Biochemist: The site's standout residue is an arginine, projecting from a helical stretch rich in small alanines. The target is alkyl hydroperoxide reductase AhpD from an unclassified Mycolicibacterium, and the binder is a 71-residue miniprotein.

The target sequence: MTFATADQKTTDPSEIRARAMIRDAWGKVPNLGKVMALSLPFTQAVLDFDSALAGGSIDNPVGEQLAIAVANENRCSYCLAAHTAAARAYGVSSDDAAAARTGSASDPKVEAALRFAQALVRTRGCVTDSDLGVVRTAGWTDGQIVEILGLVVANILTNYLHHMTDVPVDYPAVEFAAPYDFAN

The starting binder: RLTFPTPEDALAFSKAHSPDPAELLLGAEAYVLVYAPDDDDDDDDDLDDDTRARKEFFERFMALVRAEVNQ

The predicted pose of the binder on its target:
């Protein structure tokens, strides 16, 4: 039995409130939002964390490219589609949105952040001194590096929510890029 | 969180970031897709004033985009 009860209509006051909060924050309640809304405290935590990070020092277009890179690394088809659309809405070019899937960007400073974000995912946070050195040399401050970690974790939350619930993707589908370099 | 005072301001943003007509259309469609109210968000009885205004905003925006691309 799948996580099938993303009910289009509900009478539960907590679920109604959670849907209203998502609509206010995201502009609409997409399929992932409908299953998120099954828990008001989870919804509150995600939206508060996202809002706090959006007020930080990382521009929204860079944040969306980070989200694409994380979604591709974590193999979340839903989040890859959603954040590709969001990146485009913020003015990220088609080429840069596609490149973000493999940690590439036209701006080398952004590229360093995307690769660092993918390293955080691959290693479950256990990046090396060399990884930190590269992102610092690209011009990211230590405070910004902590914010990059925050954005990575914020995206893992919704990546895992989709993995668990498998709701239909309601954004234009985007193919995953370049498979992992698997060690034999 | 990407909002504009008028549909004309939204078009100007889109043109500044995507001067190529094909890119302009794709970016504009993405903006509507992400932020426009769903048809499924309707109450059976009424749209509230805010949702109606938002739907009209996005309809006007896409009309402007299509006029720009089809020149």
């Amino acid at each position: 039995m799948t996580f099938a009860t993303a009910d289009q209509k509900t009478t539960d006051p907590s679920e109604i409130r959670a849907r209203a909060m998502i609509r206010d924050a995201w502009g609409k309640v997409p399929n992932l939002g409908k299953v998120m809304a099954l828990s008001l405290p989870f919804t509150q935590a995600v939206l508060d964390f996202d809002s706090a990070l959006a007020g930080g020092s990382i521009d929204n277009p860079v944040g969306e490219q980070l989200a694409i890179a994380v979604a591709n690394e974590n193999r979340c088809s839903y989040c890859l589609a959603a954040h590709t659309a969001a990146a485009r809405a913020y003015g990220v070019s088609s080429d840069d949105a596609a490149a973000a899937r493999t940690g590439s960007a036209s701006d080398p400073k952004v590229e360093a952040a995307l690769r660092f974000a993918q390293a955080l995912v691959r290693t479950r946070g256990c990046v090396t001194d060399s990884d930190l050195g590269v992102v610092r040399t690209a011009g990211w401050t230590d405070g910004q590096i902590v914010e990059i970690l925050g954005l990575v974790v914020a995206n893992i939350l919704t990546n895992y929510l989709h993995h668990m619930t498998d709701v239909p993707v309601d954004y234009p589908a985007v193919e995953f890029a370049a498979p992992y370099d698997f060690a034999n | 969180r990407l909002t504009f005072p008028t549909p004309e301001d939204a078009l100007a943003f889109s043109k500044a970031h995507s001067p190529d007509p094909a890119e302009l259309l794709l970016g504009a469609e993405a903006y509507v897709l992400v932020y426009a109210p769903d048809d499924d968000d309707d109450d059976d009885d009424d749209l509230d004033d805010d949702t109606r205004a938002r739907k009209e905003f996005f309809e006007r925006f896409m009309a402007l985009v299509r006029a720009e691309v089809n020149q």

Structural biologist: That is the target's Arg88, and the binder lays its second helix alongside it. Every structure and outcome here is computed, with no experimental test behind it. Each round mutates the best binder so far, which we call the reference.

Biochemist: Any binding benefit from tyrosine 31 to arginine?

Structural biologist: None, it's a predicted liability. Tyr31 rests against the target's Ala89. Arginine keeps that contact and adds a hydrogen bond to the alanine's backbone, but a flexible, charged chain probably covers this nonpolar spot less well than a ring.

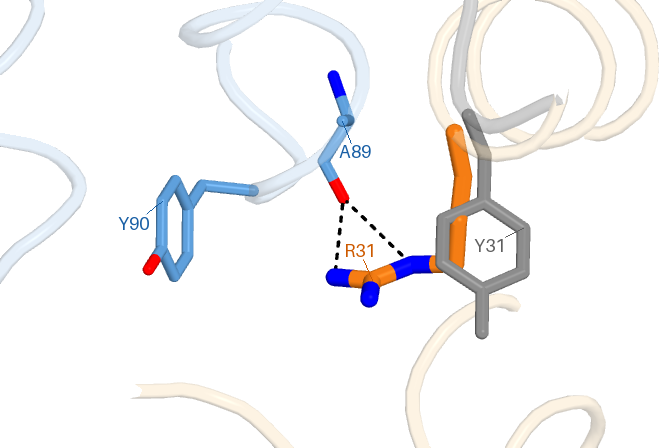
Tyrosine 31 to arginine beside Ala89 and Tyr90, with the old side chain gray, the new one orange and target residues blue. Each close-up shows one of several predicted models, with close polar atoms joined by dashes; the discussion ignores those that don't recur across predictions.

Biochemist: Should I expect alanine 30 to serine, tyrosine 31 to phenylalanine and alanine 36 to glycine to boost binding?

Structural biologist: No, expect a decline. Ser30 still meets the target's Ala85 and Arg88, and Phe31 its Ala89, but Gly36 loses the backbone hydrogen bond to target Lys28. Glycine may make that loop too mobile, though any of the three could contribute.

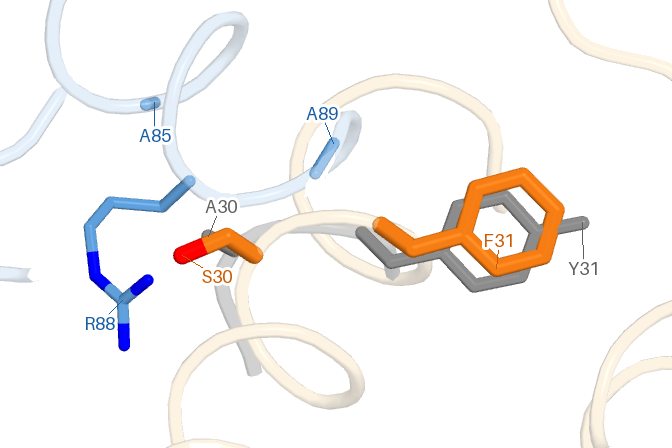
Alanine 30 to serine and tyrosine 31 to phenylalanine, near target Ala85, Arg88 and Ala89.

Biochemist: Is leucine 2 to valine with leucine 33 to phenylalanine a gain-of-affinity pair?

Structural biologist: No, predicted affinity falls sharply. Leu2 lies against target Tyr90, while Leu33 touches Tyr171 and Pro172 and hydrogen-bonds through its backbone to Lys28. The mutant can't be placed reliably, so short reach at 2 and crowding at 33 are only guesses.

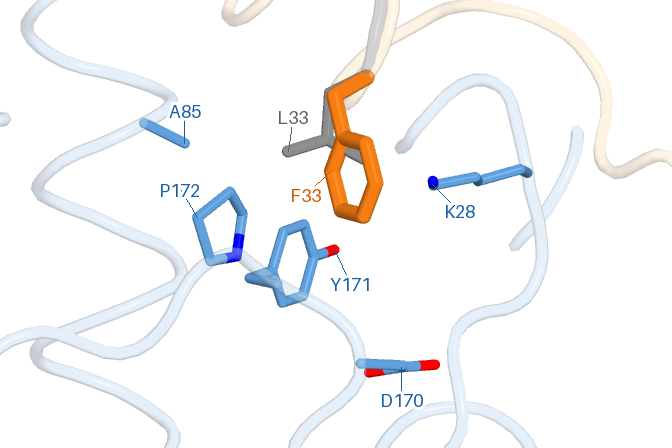
Leucine 33 to phenylalanine among target Lys28, Tyr171 and Pro172.

Biochemist: True or false: tyrosine 35 to valine with aspartate 38 to glutamine strengthens binding.

Structural biologist: False; modelled binding gets weaker. Tyr35 only grazes the target around Trp26 and Tyr90, whereas Asp38 forms a salt bridge with its Lys28. The new pose is uncertain, but neutral glutamine cannot replace that charge pairing.

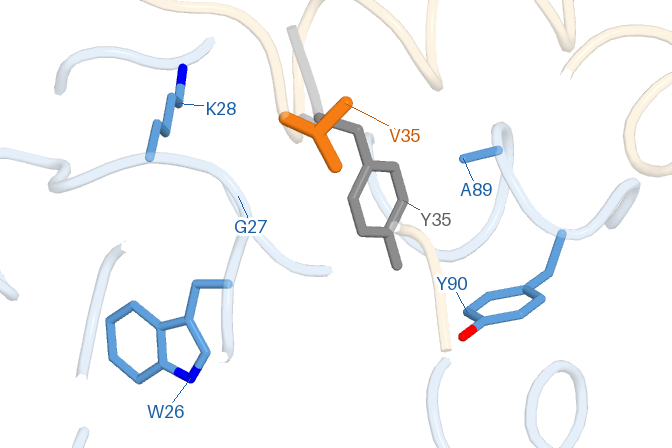
Tyrosine 35 to valine near target Trp26, Lys28 and Tyr90.

Biochemist: Would you expect tyrosine 31 to glycine, valine 34 to isoleucine and arginine 54 to lysine to loosen the binder's hold?

Structural biologist: Yes, the predicted hold loosens greatly, with no dependable pose. In the reference, Val34 touches target Ala85, and Arg54, on the third helix, hydrogen-bonds to the backbone of target Gly27. Glycine at 31 is a plausible culprit, since it removes the ring over Ala89 and tends to destabilize helices.

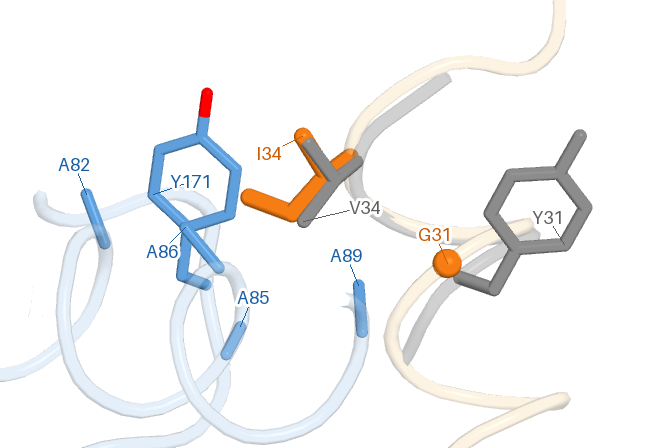
Valine 34 to isoleucine and tyrosine 31 to glycine, facing target Ala85, Ala86 and Ala89.

Biochemist: Any benefit from histidine 17 to asparagine, leucine 33 to alanine and arginine 54 to lysine?

Structural biologist: No benefit and no harm is predicted. Asn17, on the first helix, keeps histidine's contact with target Gly91. Ala33 retains Lys28 and Pro172 but lets go of Tyr171, Lys54 merely brushes Gly27, and binder Ala36 loses its bond to Lys28. Those lost contacts are either dispensable or offset. We keep the starting binder.

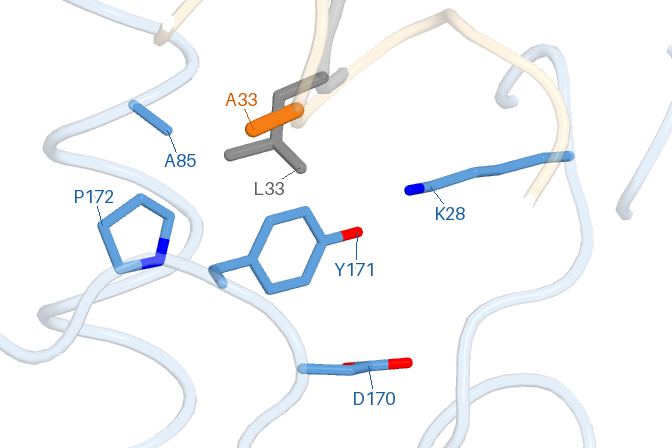
Leucine 33 to alanine near target Lys28, Tyr171 and Pro172.

Biochemist: Should I expect arginine 1 to methionine to boost binding?

Structural biologist: Yes, a boost is likely. The N-terminal arginine only skims target Ala25 and Tyr90, while methionine settles against Gly27. An uncharged, flexible chain may suit the exposed surface of a glycine. Met1 enters the reference.

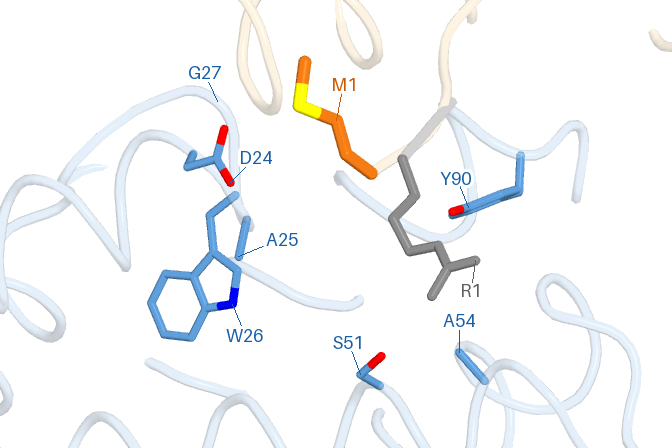
Arginine 1 to methionine beside target Ala25, Gly27 and Tyr90.

Biochemist: Do phenylalanine 13 to tryptophan, leucine 33 to histidine and aspartate 43 to glutamate make a gain-of-affinity set?

Structural biologist: No, they reduce predicted affinity. Trp13 keeps phenylalanine's contact with target Tyr90, and His33 even adds a hydrogen bond to the backbone of target Asp170. But Glu43 lacks the salt bridge Asp43 makes with target Arg23, and binder His17 leaves Gly91. These losses may outweigh the new bond.

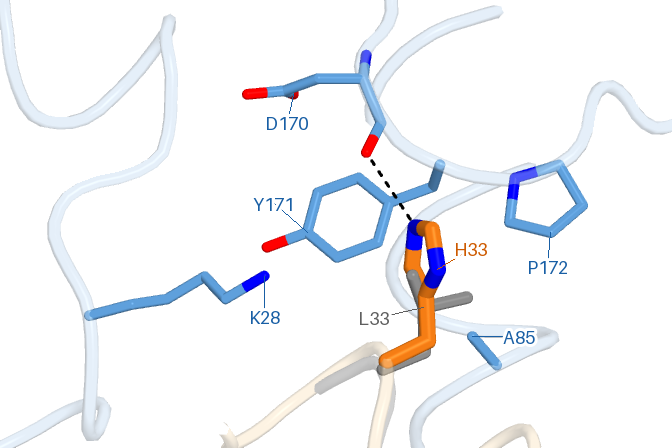
Leucine 33 to histidine near target Lys28, Asp170, Tyr171 and Pro172.

Biochemist: True or false: phenylalanine 13 to tryptophan, leucine 26 to tyrosine and aspartate 43 to tryptophan strengthen binding.

Structural biologist: False; computed binding gets much weaker. Tyr26 leans on target Arg88, which leucine hardly reaches, but binder Glu23 loses its backbone hydrogen bond to that arginine. Trp43 gives up the Arg23 salt bridge. Trp13 stays on Tyr90, yet His17 again leaves Gly91, hinting that the larger ring displaces the first helix.

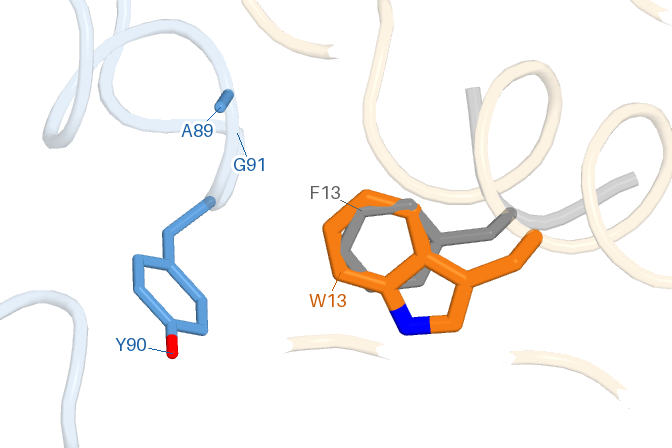
Phenylalanine 13 to tryptophan by target Ala89, Tyr90 and Gly91.

Biochemist: Would methionine 1 to aspartate with leucine 33 to tryptophan loosen the hold?

Structural biologist: Yes, a great deal in the prediction. Asp1 trades the Gly27 contact for a backbone hydrogen bond to target Tyr90, Trp33 keeps leucine's partners, and binder Leu2 gains target Ala89. The contacts don't explain so large a drop.

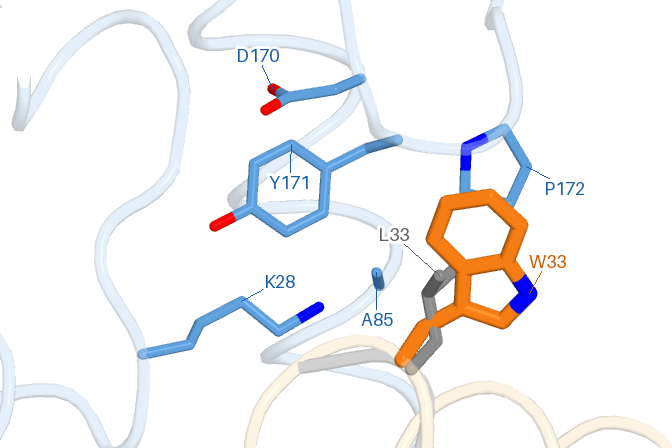
Leucine 33 to tryptophan among target Lys28, Tyr171 and Pro172.

Biochemist: Any benefit from leucine 2 to isoleucine, valine 32 to alanine and arginine 54 to alanine?

Structural biologist: None, they're a major predicted liability, and the binder's placement becomes unreliable. Val32 scarcely meets target Lys28. However, alanine cannot supply Arg54's side-chain hydrogen bonding near Gly27, and isoleucine branches closer to the backbone than leucine, perhaps spoiling the fit against Tyr90.

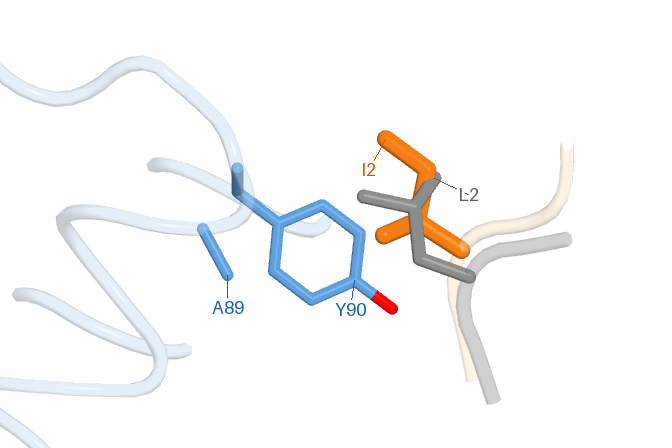
Leucine 2 to isoleucine next to target Ala89 and Tyr90.

Biochemist: Should I expect glutamate 23 to proline to boost binding?

Structural biologist: No, expect a steep decline. Glu23, on the second helix, forms a salt bridge and a backbone hydrogen bond with target Arg88, and hydrogen-bonds to Ser94, including its backbone. Pro23 keeps no lasting contact. With neither a carboxylate nor an amide hydrogen, proline apparently dismantles a key anchor.

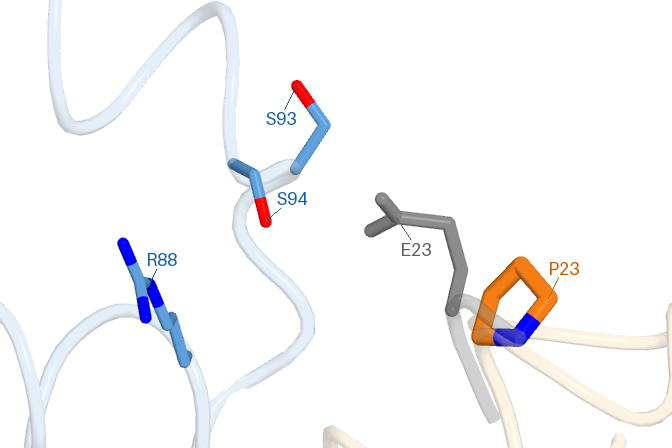
Glutamate 23 to proline opposite target Arg88, Ser93 and Ser94.

Biochemist: Is tyrosine 35 to isoleucine with aspartate 41 to asparagine a gain-of-affinity pair?

Structural biologist: No, predicted affinity drops heavily, and no pose is trustworthy. Tyr35 touches the target only lightly and Asp41 has no consistent partner, so contacts say little. With the earlier valine, this hints that 35 prefers a ring to a beta-branched side chain.

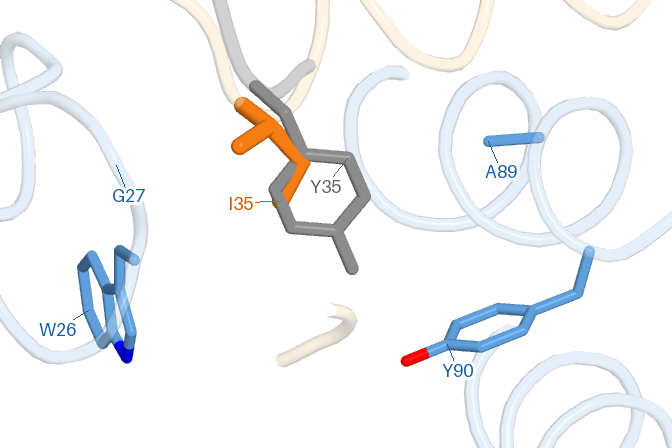
Tyrosine 35 to isoleucine near target Trp26, Gly27 and Tyr90.

Biochemist: True or false: tyrosine 31 to asparagine, leucine 33 to tyrosine and aspartate 43 to glutamine strengthen binding.

Structural biologist: False; modelled binding is far weaker and the pose unresolved. The set removes the ring over target Ala89 and the charge facing Arg23, and adds bulk near Pro172. Any of these could be responsible.

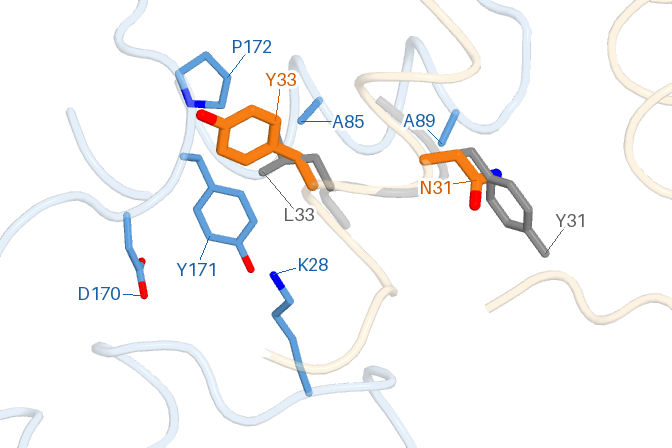
Leucine 33 to tyrosine and tyrosine 31 to asparagine, near target Lys28, Ala89 and Pro172.

Biochemist: Would you expect leucine 26 to glutamine with leucine 33 to alanine to loosen the hold?

Structural biologist: No, they're predicted to tighten it. Where leucine makes only glancing contact, Gln26 hydrogen-bonds to target Arg88. Ala33 releases Tyr171 and Pro172 but keeps its backbone bond to Lys28. An amide beside arginine is a plausible source of the gain, though the pair isn't separated. Both join the reference.

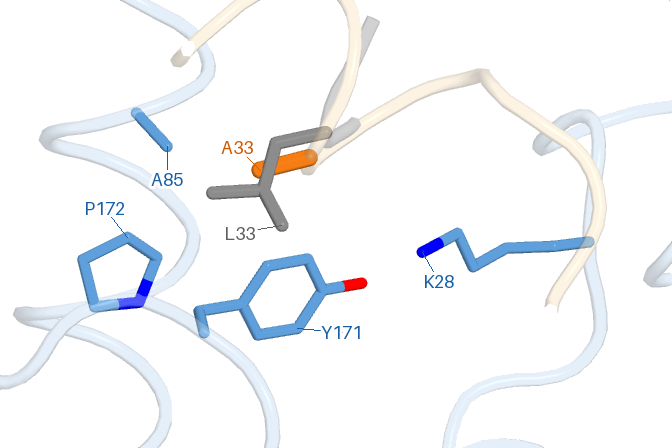
Leucine 33 to alanine beside target Lys28, Ala85, Tyr171 and Pro172.

Biochemist: Any benefit from serine 14 to alanine, alanine 33 to asparagine and tyrosine 35 to phenylalanine?

Structural biologist: Yes, a predicted benefit. Tyr35 by now rests on target Trp26, and Phe35 shifts to Tyr90, perhaps fitting better without the hydroxyl. Asn33 preserves the backbone bond to Lys28, and binder Phe13 gains target Gly91. Position 14 stays off the interface, though alanine may steady its helix. All three carry forward and share the credit.

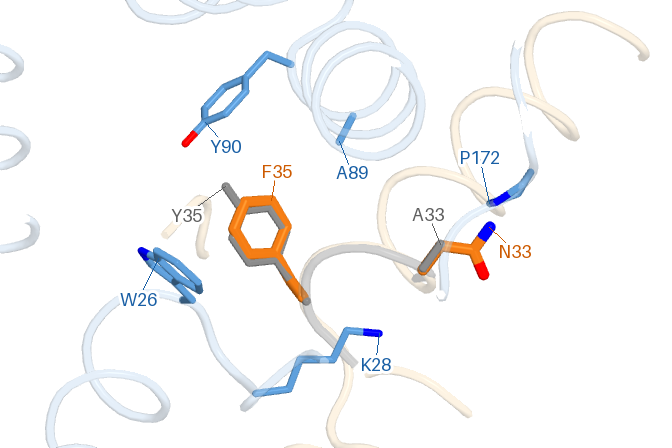
Tyrosine 35 to phenylalanine and alanine 33 to asparagine, near target Trp26, Lys28 and Tyr90.

Biochemist: Should I expect leucine 2 to valine, alanine 30 to serine and arginine 54 to lysine to boost binding?

Structural biologist: No, expect a large decline, with no credible pose. The reference residues meet the target at Tyr90, at Ala85 and Arg88, and at Gly27, respectively. Lys54 appeared in a neutral round, so suspicion falls more on the shorter Val2 or the polar Ser30, each seen only in unfavorable combinations.

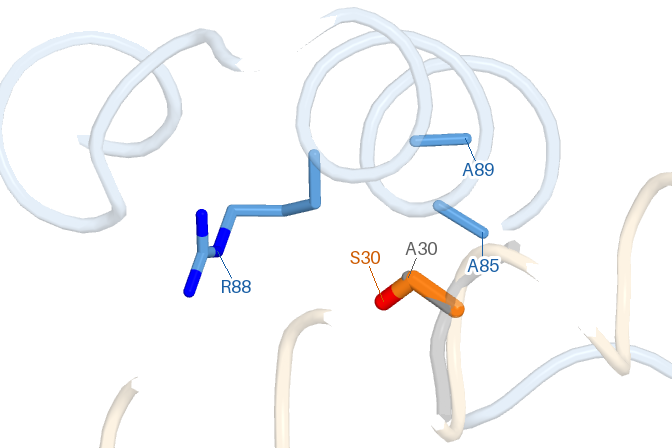
Alanine 30 to serine facing target Ala85, Arg88 and Ala89.

Biochemist: Which design comes out best?

Structural biologist: The one carrying Met1, Ala14, Gln26, Asn33 and Phe35. It is predicted to bind far better than the start, with a confidently modelled interface.

Its sequence: MLTFPTPEDALAFAKAHSPDPAELLQGAEAYVNVFAPDDDDDDDDDLDDDTRARKEFFERFMALVRAEVNQ

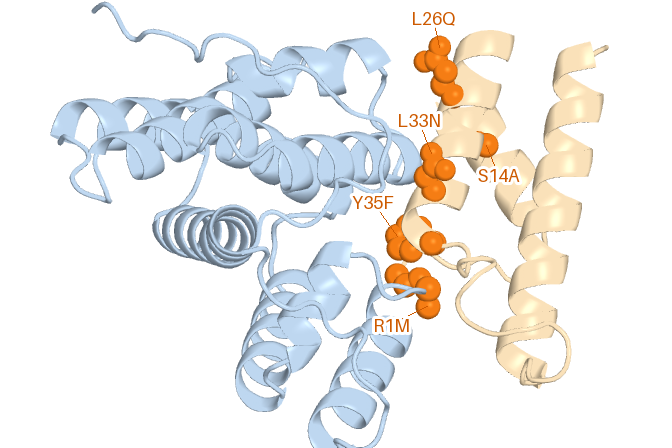
The final complex, with the target pale blue, the binder pale orange and side chains that differ from the start as orange spheres.

Biochemist: So what does this target want from a binder?

Structural biologist: The predictions favor acidic anchors around a nonpolar center. Binder Glu23 engages target Arg88 and Ser94, Asp38 pairs with Lys28, and a loop aspartate meets Arg23, with Asp41 taking that role in the final design. Glutamine suits 26, although its bond to Arg88 isn't evident in the final model.

In the center, they favor binder Leu2, Phe13 and Phe35 against target Tyr90, His17 by Gly91, Tyr31 over Ala89, and compact Ala30 and Val34 against Ala85. Binder Met1 and Arg54 cover target Gly27. Position 33 holds Lys28 through its backbone and does well with alanine or asparagine.

The clearest things to avoid are proline at 23 and arginine at 1 or 31. From combined mutations, and so less certainly, the predictions also disfavor rings at 33, tryptophan at 13, serine at 30, beta-branching at 2 or 35, and replacing the loop aspartates.